# Mutating a nanobody against a Bacteroidales mRNA interferase

The target is an mRNA interferase from Bacteroidales: MKRFTIYQVSLDPVTGAEMNKTRPCLIVSPDEMNRKLKTVQIVPLTSQFRDLPIRIKIKANPLSGLTNDSYAALDQLKTVDKKRLGNRIGNVSDLEAQIVCDTLLEMYQY

The starting nanobody, numbered sequentially rather than by an antibody scheme: EVQLVESGGGVVQPGGSLRLSCAASGFTFDDRTMYWYRQAAGIERELIAAITPDGRAHYVDSVKGRFTISRDNSENTMYLQMNSLRAEDTGLYYCARRGLRLRGRSFGLGASYSWGQGTLVTVSS

Folding the sequences together gives this model.
């Protein structure tokens, strides 16, 4: 499991406003953590547009393997066990990865 | 107040070159990624390039090898060198800053990109 790879991830069970079902999710945890821990940190993707700065567009193309343009929901960042990961779908571009990481850093700046 | 002023646009023939500039003020320029977008008529704005504070550049495939983004942190200025221009490069070019923080203070979900007015690039034979 490499950083900035998109996987199908089983998210259920969930509570409240948490994103659910099996859906594409972007791995955002560093490769060292992904290799050495039993968990990974992921951001779910949604095709539903919301005009919020923490929703980052990921293009549908052969690199991403997505069928529809999607949005990485950084407000739904979560840790999941690796057993929840299904098939690999694709990757985000370096440009998309940069925006995702810059936004995460800005969200957590003290 | 955040200000971004693009310049350097013009009319060129296919295969020509232009250098765009983005003068920035009203925020700490040297600690954030800066972006170039473009907008052709009838199309939404397209992110085409980004440059990190330490100078790492990223590009969409359509401009890789033809465009070079750079920055001068001492002058609060970002540049886009455009070579081998094509008709499909015609559009309004914007520089942009992400704005989740209001003047570096509080986080805001209503915050968005700050944009300049744009500089027009026309590539015509």
């Amino acid at each position: 499991m490499k950083r900035f790879t998109i996987y199908q991830v089983s998210l259920d069970p969930v509570t409240g406003a948490e994103m659910n079902k099996t859906r594409p999710c972007l791995i955002v945890s560093p490769d060292e953590m992904n290799r050495k821990l039993k968990t990974v940190q992921i951001v779910p993707l949604t095709s539903q547009f919301r005009d919020l700065p923490i929703r980052i567009k990921i293009k549908a193309n052969p690199l991403s393997g997505l069928t529809n343009d999607s949005y990485a929901a950084l407000d739904q960042l979560k840790t999941v066990d690796k057993k929840r990961l299904g098939n690999r779908i694709g990757n985000v571009s370096d440009l998309e990865a940069q925006i995702v990481c810059d936004t995460l850093l800005e969200m957590y700046q003290y | 107040e955040v200000q971004l002023v693009e310049s350097g646009g013009g009319v060129v023939q296919p295969g020509g070159s232009l250098r765009l500039s983005c003068a920035a003020s009203g925020f700490t320029f040297d600690d954030r990624t800066m972006y170039w977008y473009r907008q052709a008529a009838g199309i939404e704005r397209e992110l085409i390039a980004a440059i990190t504070p330490d100078g790492r550049a990223h590009y969409v495939d359509s401009v890789k090898g033809r465009f070079t983004i750079s920055r001068d942190n001492s002058e609060n200025t970002m540049y886009l060198q455009m070579n081998s221009l094509r008709a499909e490069d015609t559009g309004l070019y914007y520089c942009a800053r992400r704005g989740l923080r209001l003047r570096g203070r509080s986080f805001g979900l209503g915050a968005s990109y700050s944009w300049g007015q744009g500089t027009l690039v026309t590539v015509s034979s």

All structures and binding effects here are predictions from computer-generated interfaces, not measurements.

## Step 1

Q: The binder's Y35 hydrogen-bonds to target D102, its L100 rests against target P53, T103 and E106, and its Y113 grazes target I99. Which way does predicted affinity move with Y35R, L100F and Y113L?

A: Sharply downward. The variant cannot be placed reliably on the target, and no single mutation can be blamed.

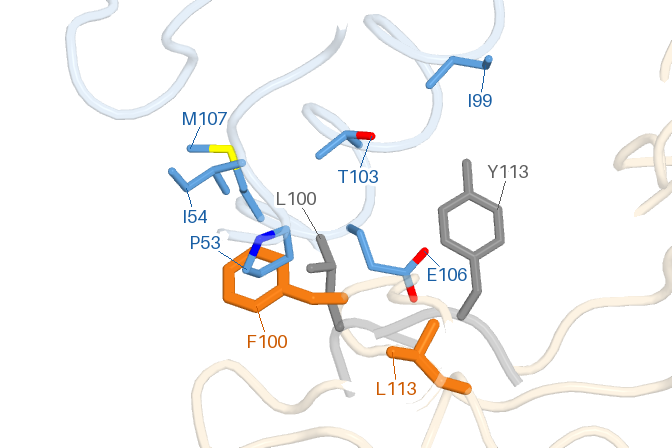
L100F and Y113L, old side chains gray and new ones orange, with target residues including P53, I99, T103 and E106 in blue. Here and below, any dashes link polar atoms that lie close in one sampled model; the description keeps to bonds found in a majority of the models.

## Step 2

Q: G108, in the binder's CDR3, only brushes target P53. Does the G108P variant bind less well than the running best?

A: No, it is predicted to bind about as well. Proline makes no lasting target contact, so it seems tolerated without contributing. It is not kept.

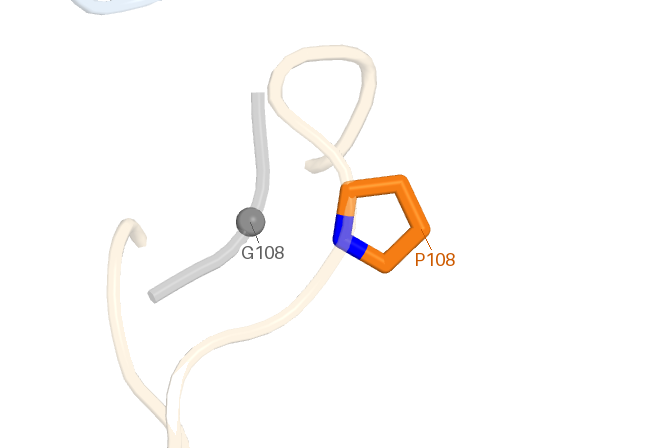
G108P, with no target residue close enough to be drawn.

## Step 3

Q: In CDR3, R98 hydrogen-bonds to the target's T103 and P53 backbone, G99 grazes target E106, and R101 bonds to the target backbone at E106, M107 and Q109. Do R98Y, G99L and R101A together do anything to binding?

A: Yes, they weaken predicted binding. No trustworthy pose emerges, so lost arginine hydrogen bonds are only a possible cause.

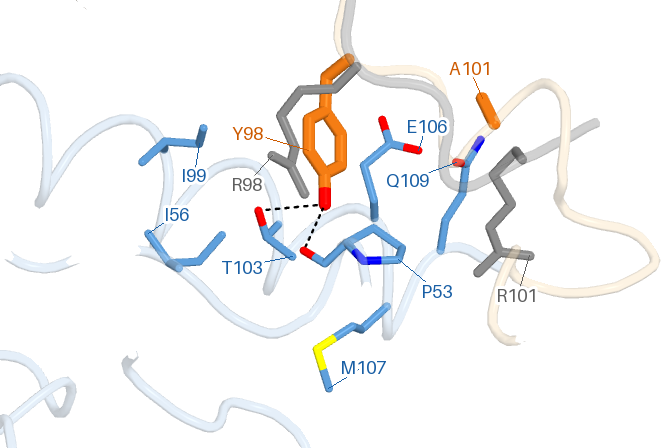
R98Y and R101A near target P53, T103, E106, M107 and Q109.

## Step 4

Q: Besides its hydrogen bonds, the binder's R98 lies against target T103. Can you tell me whether R98Y alone makes a weaker binder?

A: Yes, a weaker one is predicted. Tyrosine keeps the P53 backbone bond and the T103 packing, but loses the hydrogen bond to T103. Binder T33 and L100 gain packing with target D102 and I54, respectively, yet the rigid ring may suit this spot poorly.

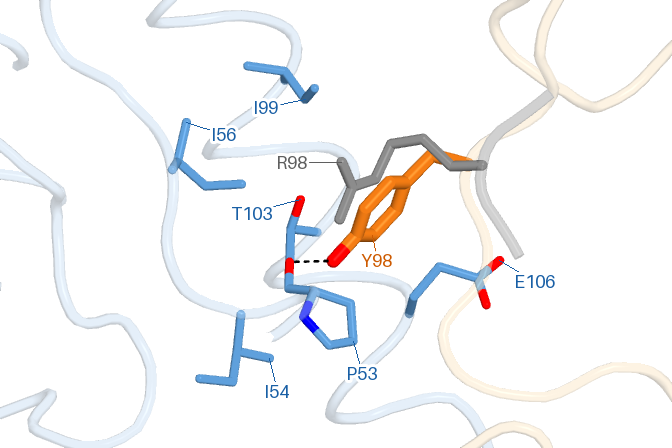
R98Y near target P53, I54 and T103.

## Step 5

Q: Take that same arginine, bridging the target's loop at P53 and its helix at T103. Would ordering R98L give us a better binder?

A: No, the prediction is a roughly equivalent one, and arginine stays. Leucine gives up the hydrogen bonds and leans on target D102, as binder T33 now does too. This packing may make up for the lost bonds.

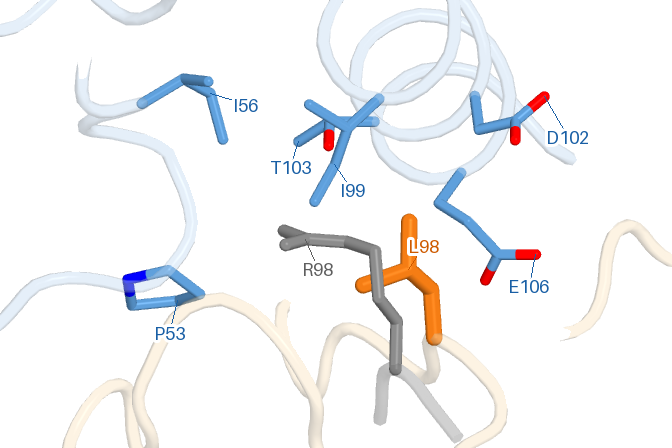
R98L near target P53, D102 and T103.

## Step 6

Q: T33, in CDR1, hydrogen-bonds to D102 on the target's helix. In which direction does affinity move with T33H?

A: Steeply downward in the prediction, with no dependable pose to inspect. The larger histidine plausibly cannot fit where threonine's short side chain meets the aspartate.

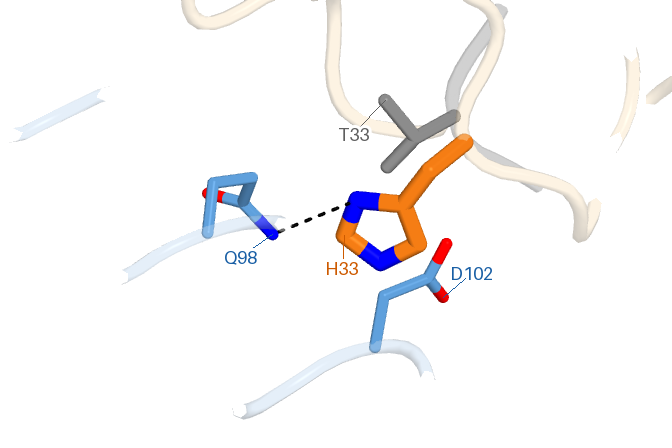
T33H near target Q98 and D102.

## Step 7

Q: Y35, also in CDR1, hydrogen-bonds to that same target D102. Does the Y35L variant bind less well than the running best?

A: No, computed binding is about level, and tyrosine stays. Leucine has no consistent target contact, while binder L100 picks up target I54 and binder S112 picks up target P53. The tyrosine's bond appears dispensable, perhaps because those contacts compensate.

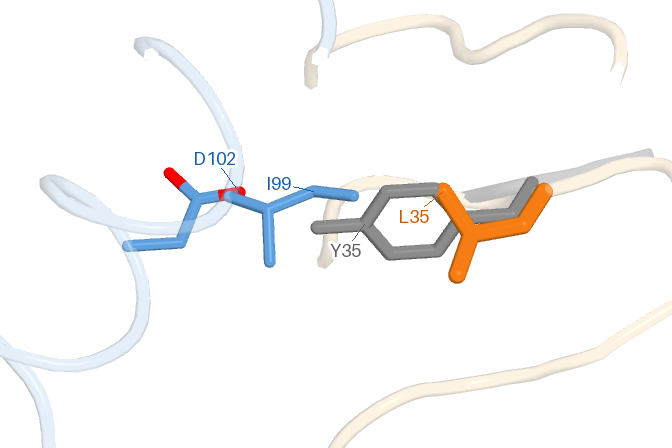
Y35L near target I99 and D102.

## Step 8

Q: Binder Y35 bonds to target D102, A50 in CDR2 skims target L95, and binder R98 bonds to target P53 and T103. Do Y35K, A50K and R98Y affect binding at all?

A: Yes, they greatly weaken predicted binding and leave the pose uncertain. R98Y alone cost less, which suggests that one or both lysines add harm, possibly by bringing charge near the helix's hydrophobic side chains.

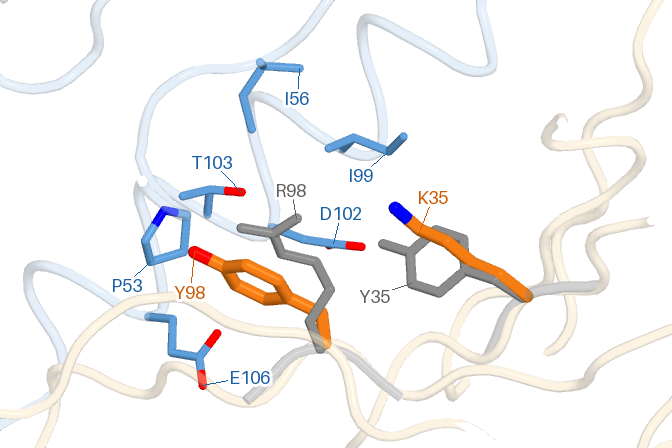
R98Y and Y35K laid onto the earlier design's pose, near target P53, I99, D102 and T103.

## Step 9

Q: Binder R101 hydrogen-bonds to the target backbone at E106, M107 and Q109, around the end of the helix. Might R101N make this a weaker binder?

A: Yes, it is expected to be weaker. Asparagine holds no stable contact, probably because it is too short to reach that backbone. New packing of binder L109 with target L52, and binder S112 with target P53, does not cover the loss.

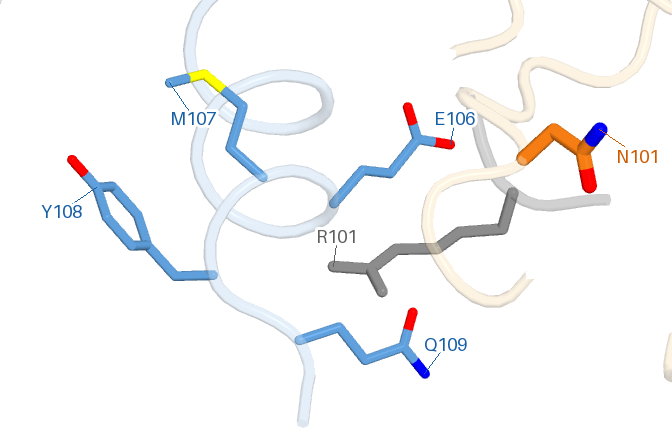
R101N near target E106, M107, Y108 and Q109.

## Step 10

Q: H58, in CDR2, sits against target D94, L95 and Q98 and hydrogen-bonds to Q98. Would H58Q give us a better binder than we have now?

A: No, a comparable one by prediction, so the starting design remains the running best. Glutamine keeps D94 and L95 but lets go of Q98, while binder T33 gains packing with target D102. Contact with Q98 from this position seems optional.

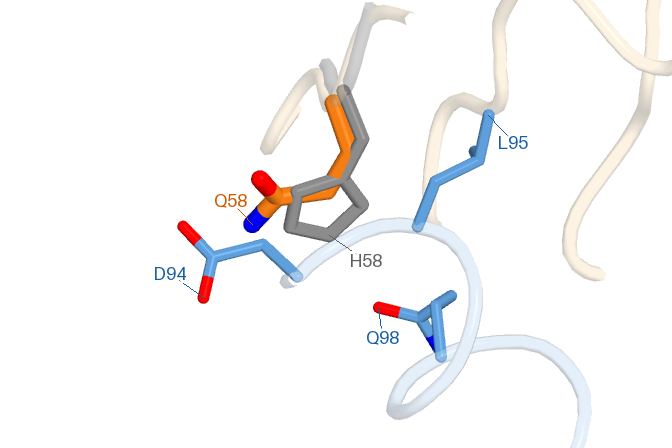
H58Q near target D94, L95 and Q98.

## Step 11

Q: G99, in CDR3, makes only glancing contact with target E106. Where does affinity go with G99S?

A: Upward, the model predicts, and G99S joins the running best. Serine hydrogen-bonds to E106, and binder S112 settles against target P53. A small hydroxyl likely gives the glutamate a partner without crowding it.

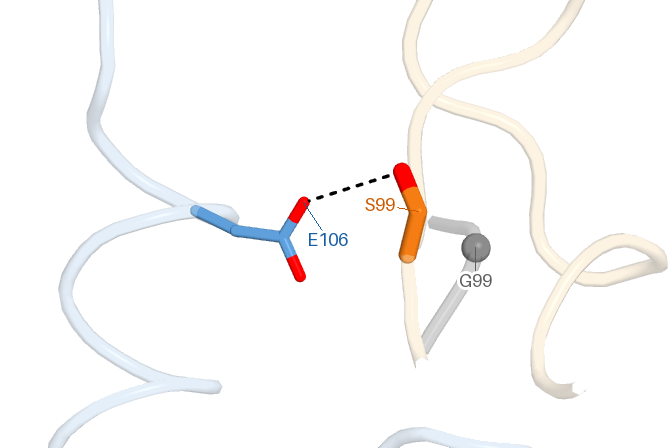
G99S near target E106.

## Step 12

Q: Binder H58 still touches target D94 and L95 and bonds to Q98. Does the H58T variant bind less well than the running best?

A: Yes, less well in the model. Threonine retains D94 and L95, but both it and binder T52 lose target Q98. Glutamine gave up Q98 without penalty, so the additional loss at T52 may matter, though the contacts do not settle this.

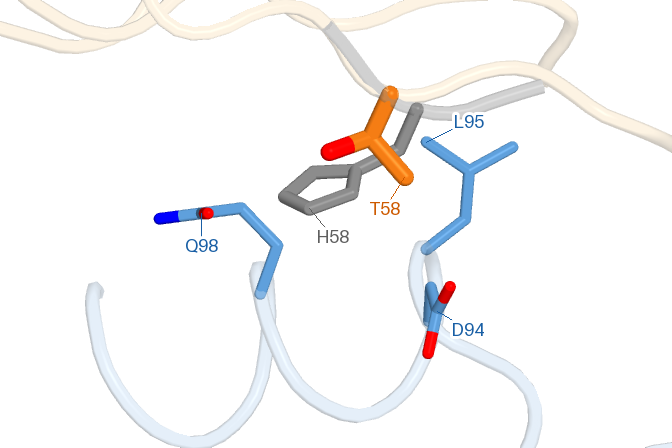
H58T near target D94, L95 and Q98.

## Step 13

Q: In CDR3, R98 bonds to target P53 and T103, R101 bonds to the target backbone at E106 and Q109, and F107 rests on target M107. Do R98Y, R101N and F107W change binding?

A: Yes, predicted binding falls a long way, with no reliable pose. R98Y and R101N each hurt alone and may account for this, leaving the effect of F107W unknown.

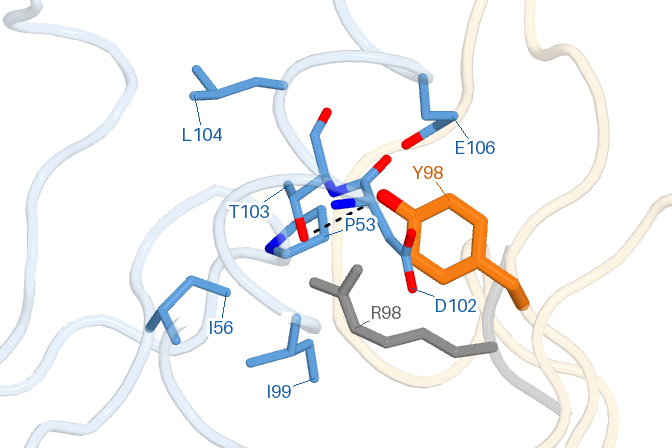
R98Y near target P53, D102, T103 and E106.

## Step 14

Q: Binder A50 lightly touches target L95, while binder G108 brushes target P53 and binder S112 presses against it. Would you say A50F, G108I and S112D make a weaker binder?

A: Yes, a much weaker one is predicted. Added bulk or a charge beside P53 could be responsible, but without a credible pose the contacts offer no explanation.

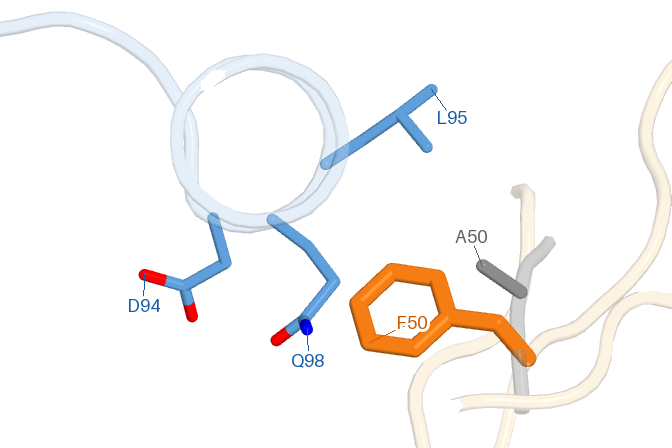
A50F near target D94, L95 and Q98.

## Step 15

Q: Binder Y35 touches target I99 and bonds to D102, binder R98 bonds to target P53 and T103, and binder F107 meets target M107. Would ordering Y35F, R98G and F107Y get us a better binder?

A: No, a far worse one, as computed. F35 lies against target Q98, I99 and D102 without the hydrogen bond, G98 hardly reaches the target, and Y107 stays on M107. Binder S99 and R101 lose their bonds to target E106, although binder R32 gains a salt bridge to it. The combined loss of hydrogen bonds is a likely cause.

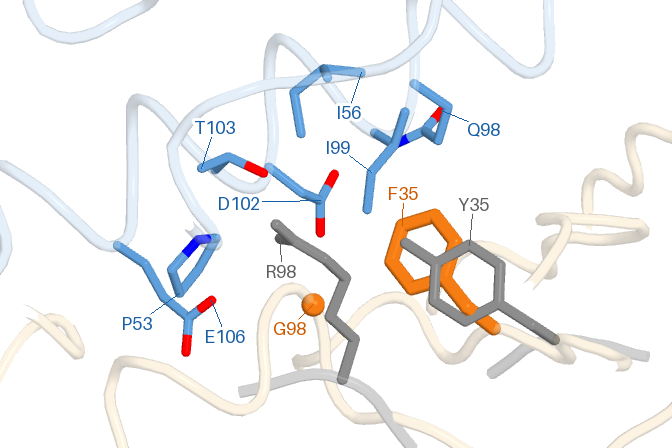
Y35F and R98G near target P53, Q98, I99, D102, T103 and E106.

## Step 16

Q: Binder H58 contacts target D94, L95 and Q98, binder F107 contacts target M107, and binder L109 lies on target P53 and I54. Which way does affinity move with H58V, F107W and L109A?

A: Predicted affinity rises, and all three are carried forward. V58 keeps D94 and L95, W107 covers target L52, P53 and I54, and the A109 backbone hydrogen-bonds to target D51. Binder L100 gains target I54 and M107, while binder T52 loses target Q98 and binder R101 loses its bond to target E106. Closer engagement of the target's loop may explain the gain, but no mutation can be credited alone.

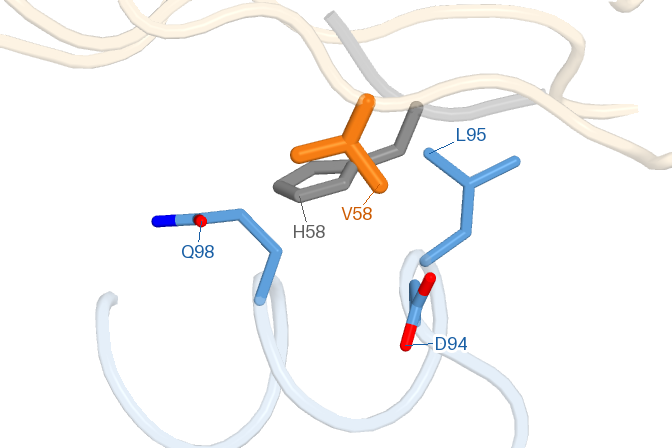
H58V near target D94, L95 and Q98.

## Step 17

Q: Binder V58 nestles against target D94 and L95. Does the V58L variant bind less well than the running best?

A: Yes, it is predicted to bind less well. Leucine keeps those contacts, and both it and binder T52 now reach target Q98, but binder T33 loses its packing with target D102. The longer side chain may shift how the binder sits on the helix, so added contacts need not mean a better fit.

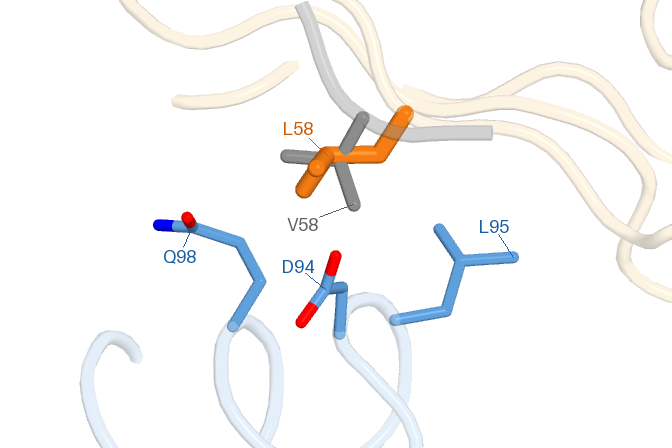
V58L near target D94, L95 and Q98.

## Step 18

Q: Binder G108 just skims target D51 and P53. Does G108T do anything to binding?

A: Yes, it strengthens predicted binding and is kept. Threonine rests against D51, probably supplying a contact surface that glycine lacks.

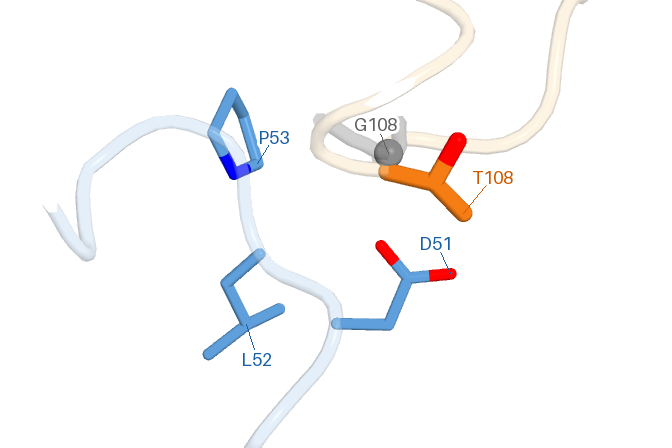
G108T near target D51, L52 and P53.

## What the target wants

The best design overall carries H58V, G99S, F107W, G108T and L109A, and is predicted to bind far better than the start, with a confidently modelled interface: EVQLVESGGGVVQPGGSLRLSCAASGFTFDDRTMYWYRQAAGIERELIAAITPDGRAVYVDSVKGRFTISRDNSENTMYLQMNSLRAEDTGLYYCARRSLRLRGRSWTAGASYSWGQGTLVTVSS

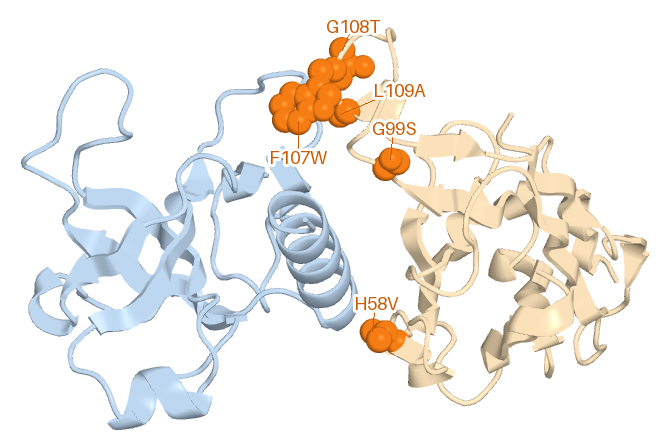
The whole final complex, target pale blue and binder pale orange, with side chains that differ from the start as orange spheres.

Along the target's helix, the predictions favor small hydroxyl side chains facing acidic ones: binder T33 at target D102 and binder S99 at target E106. Hydrophobic binder residues L47 and V58 cover target L95, and framework residues E44 and K64 form salt bridges with target K57 and D94, respectively.

Binder R98 and L100 span the helix and the target's D51–I54 loop, although leucine at 98 fares about as well as arginine. Against that loop, the predictions favor threonine at binder position 108, flanked by a large aromatic W107 and a small A109, a pair tested only alongside V58. Arginine is also preferred to asparagine at binder position 101, though its backbone bonds are not among the final contacts.

The predictions argue against histidine at binder position 33, tyrosine at 98, and threonine or leucine at 58. Positive charges at 35 and large side chains at 50 also look unfavorable, but that evidence comes only from combined mutations.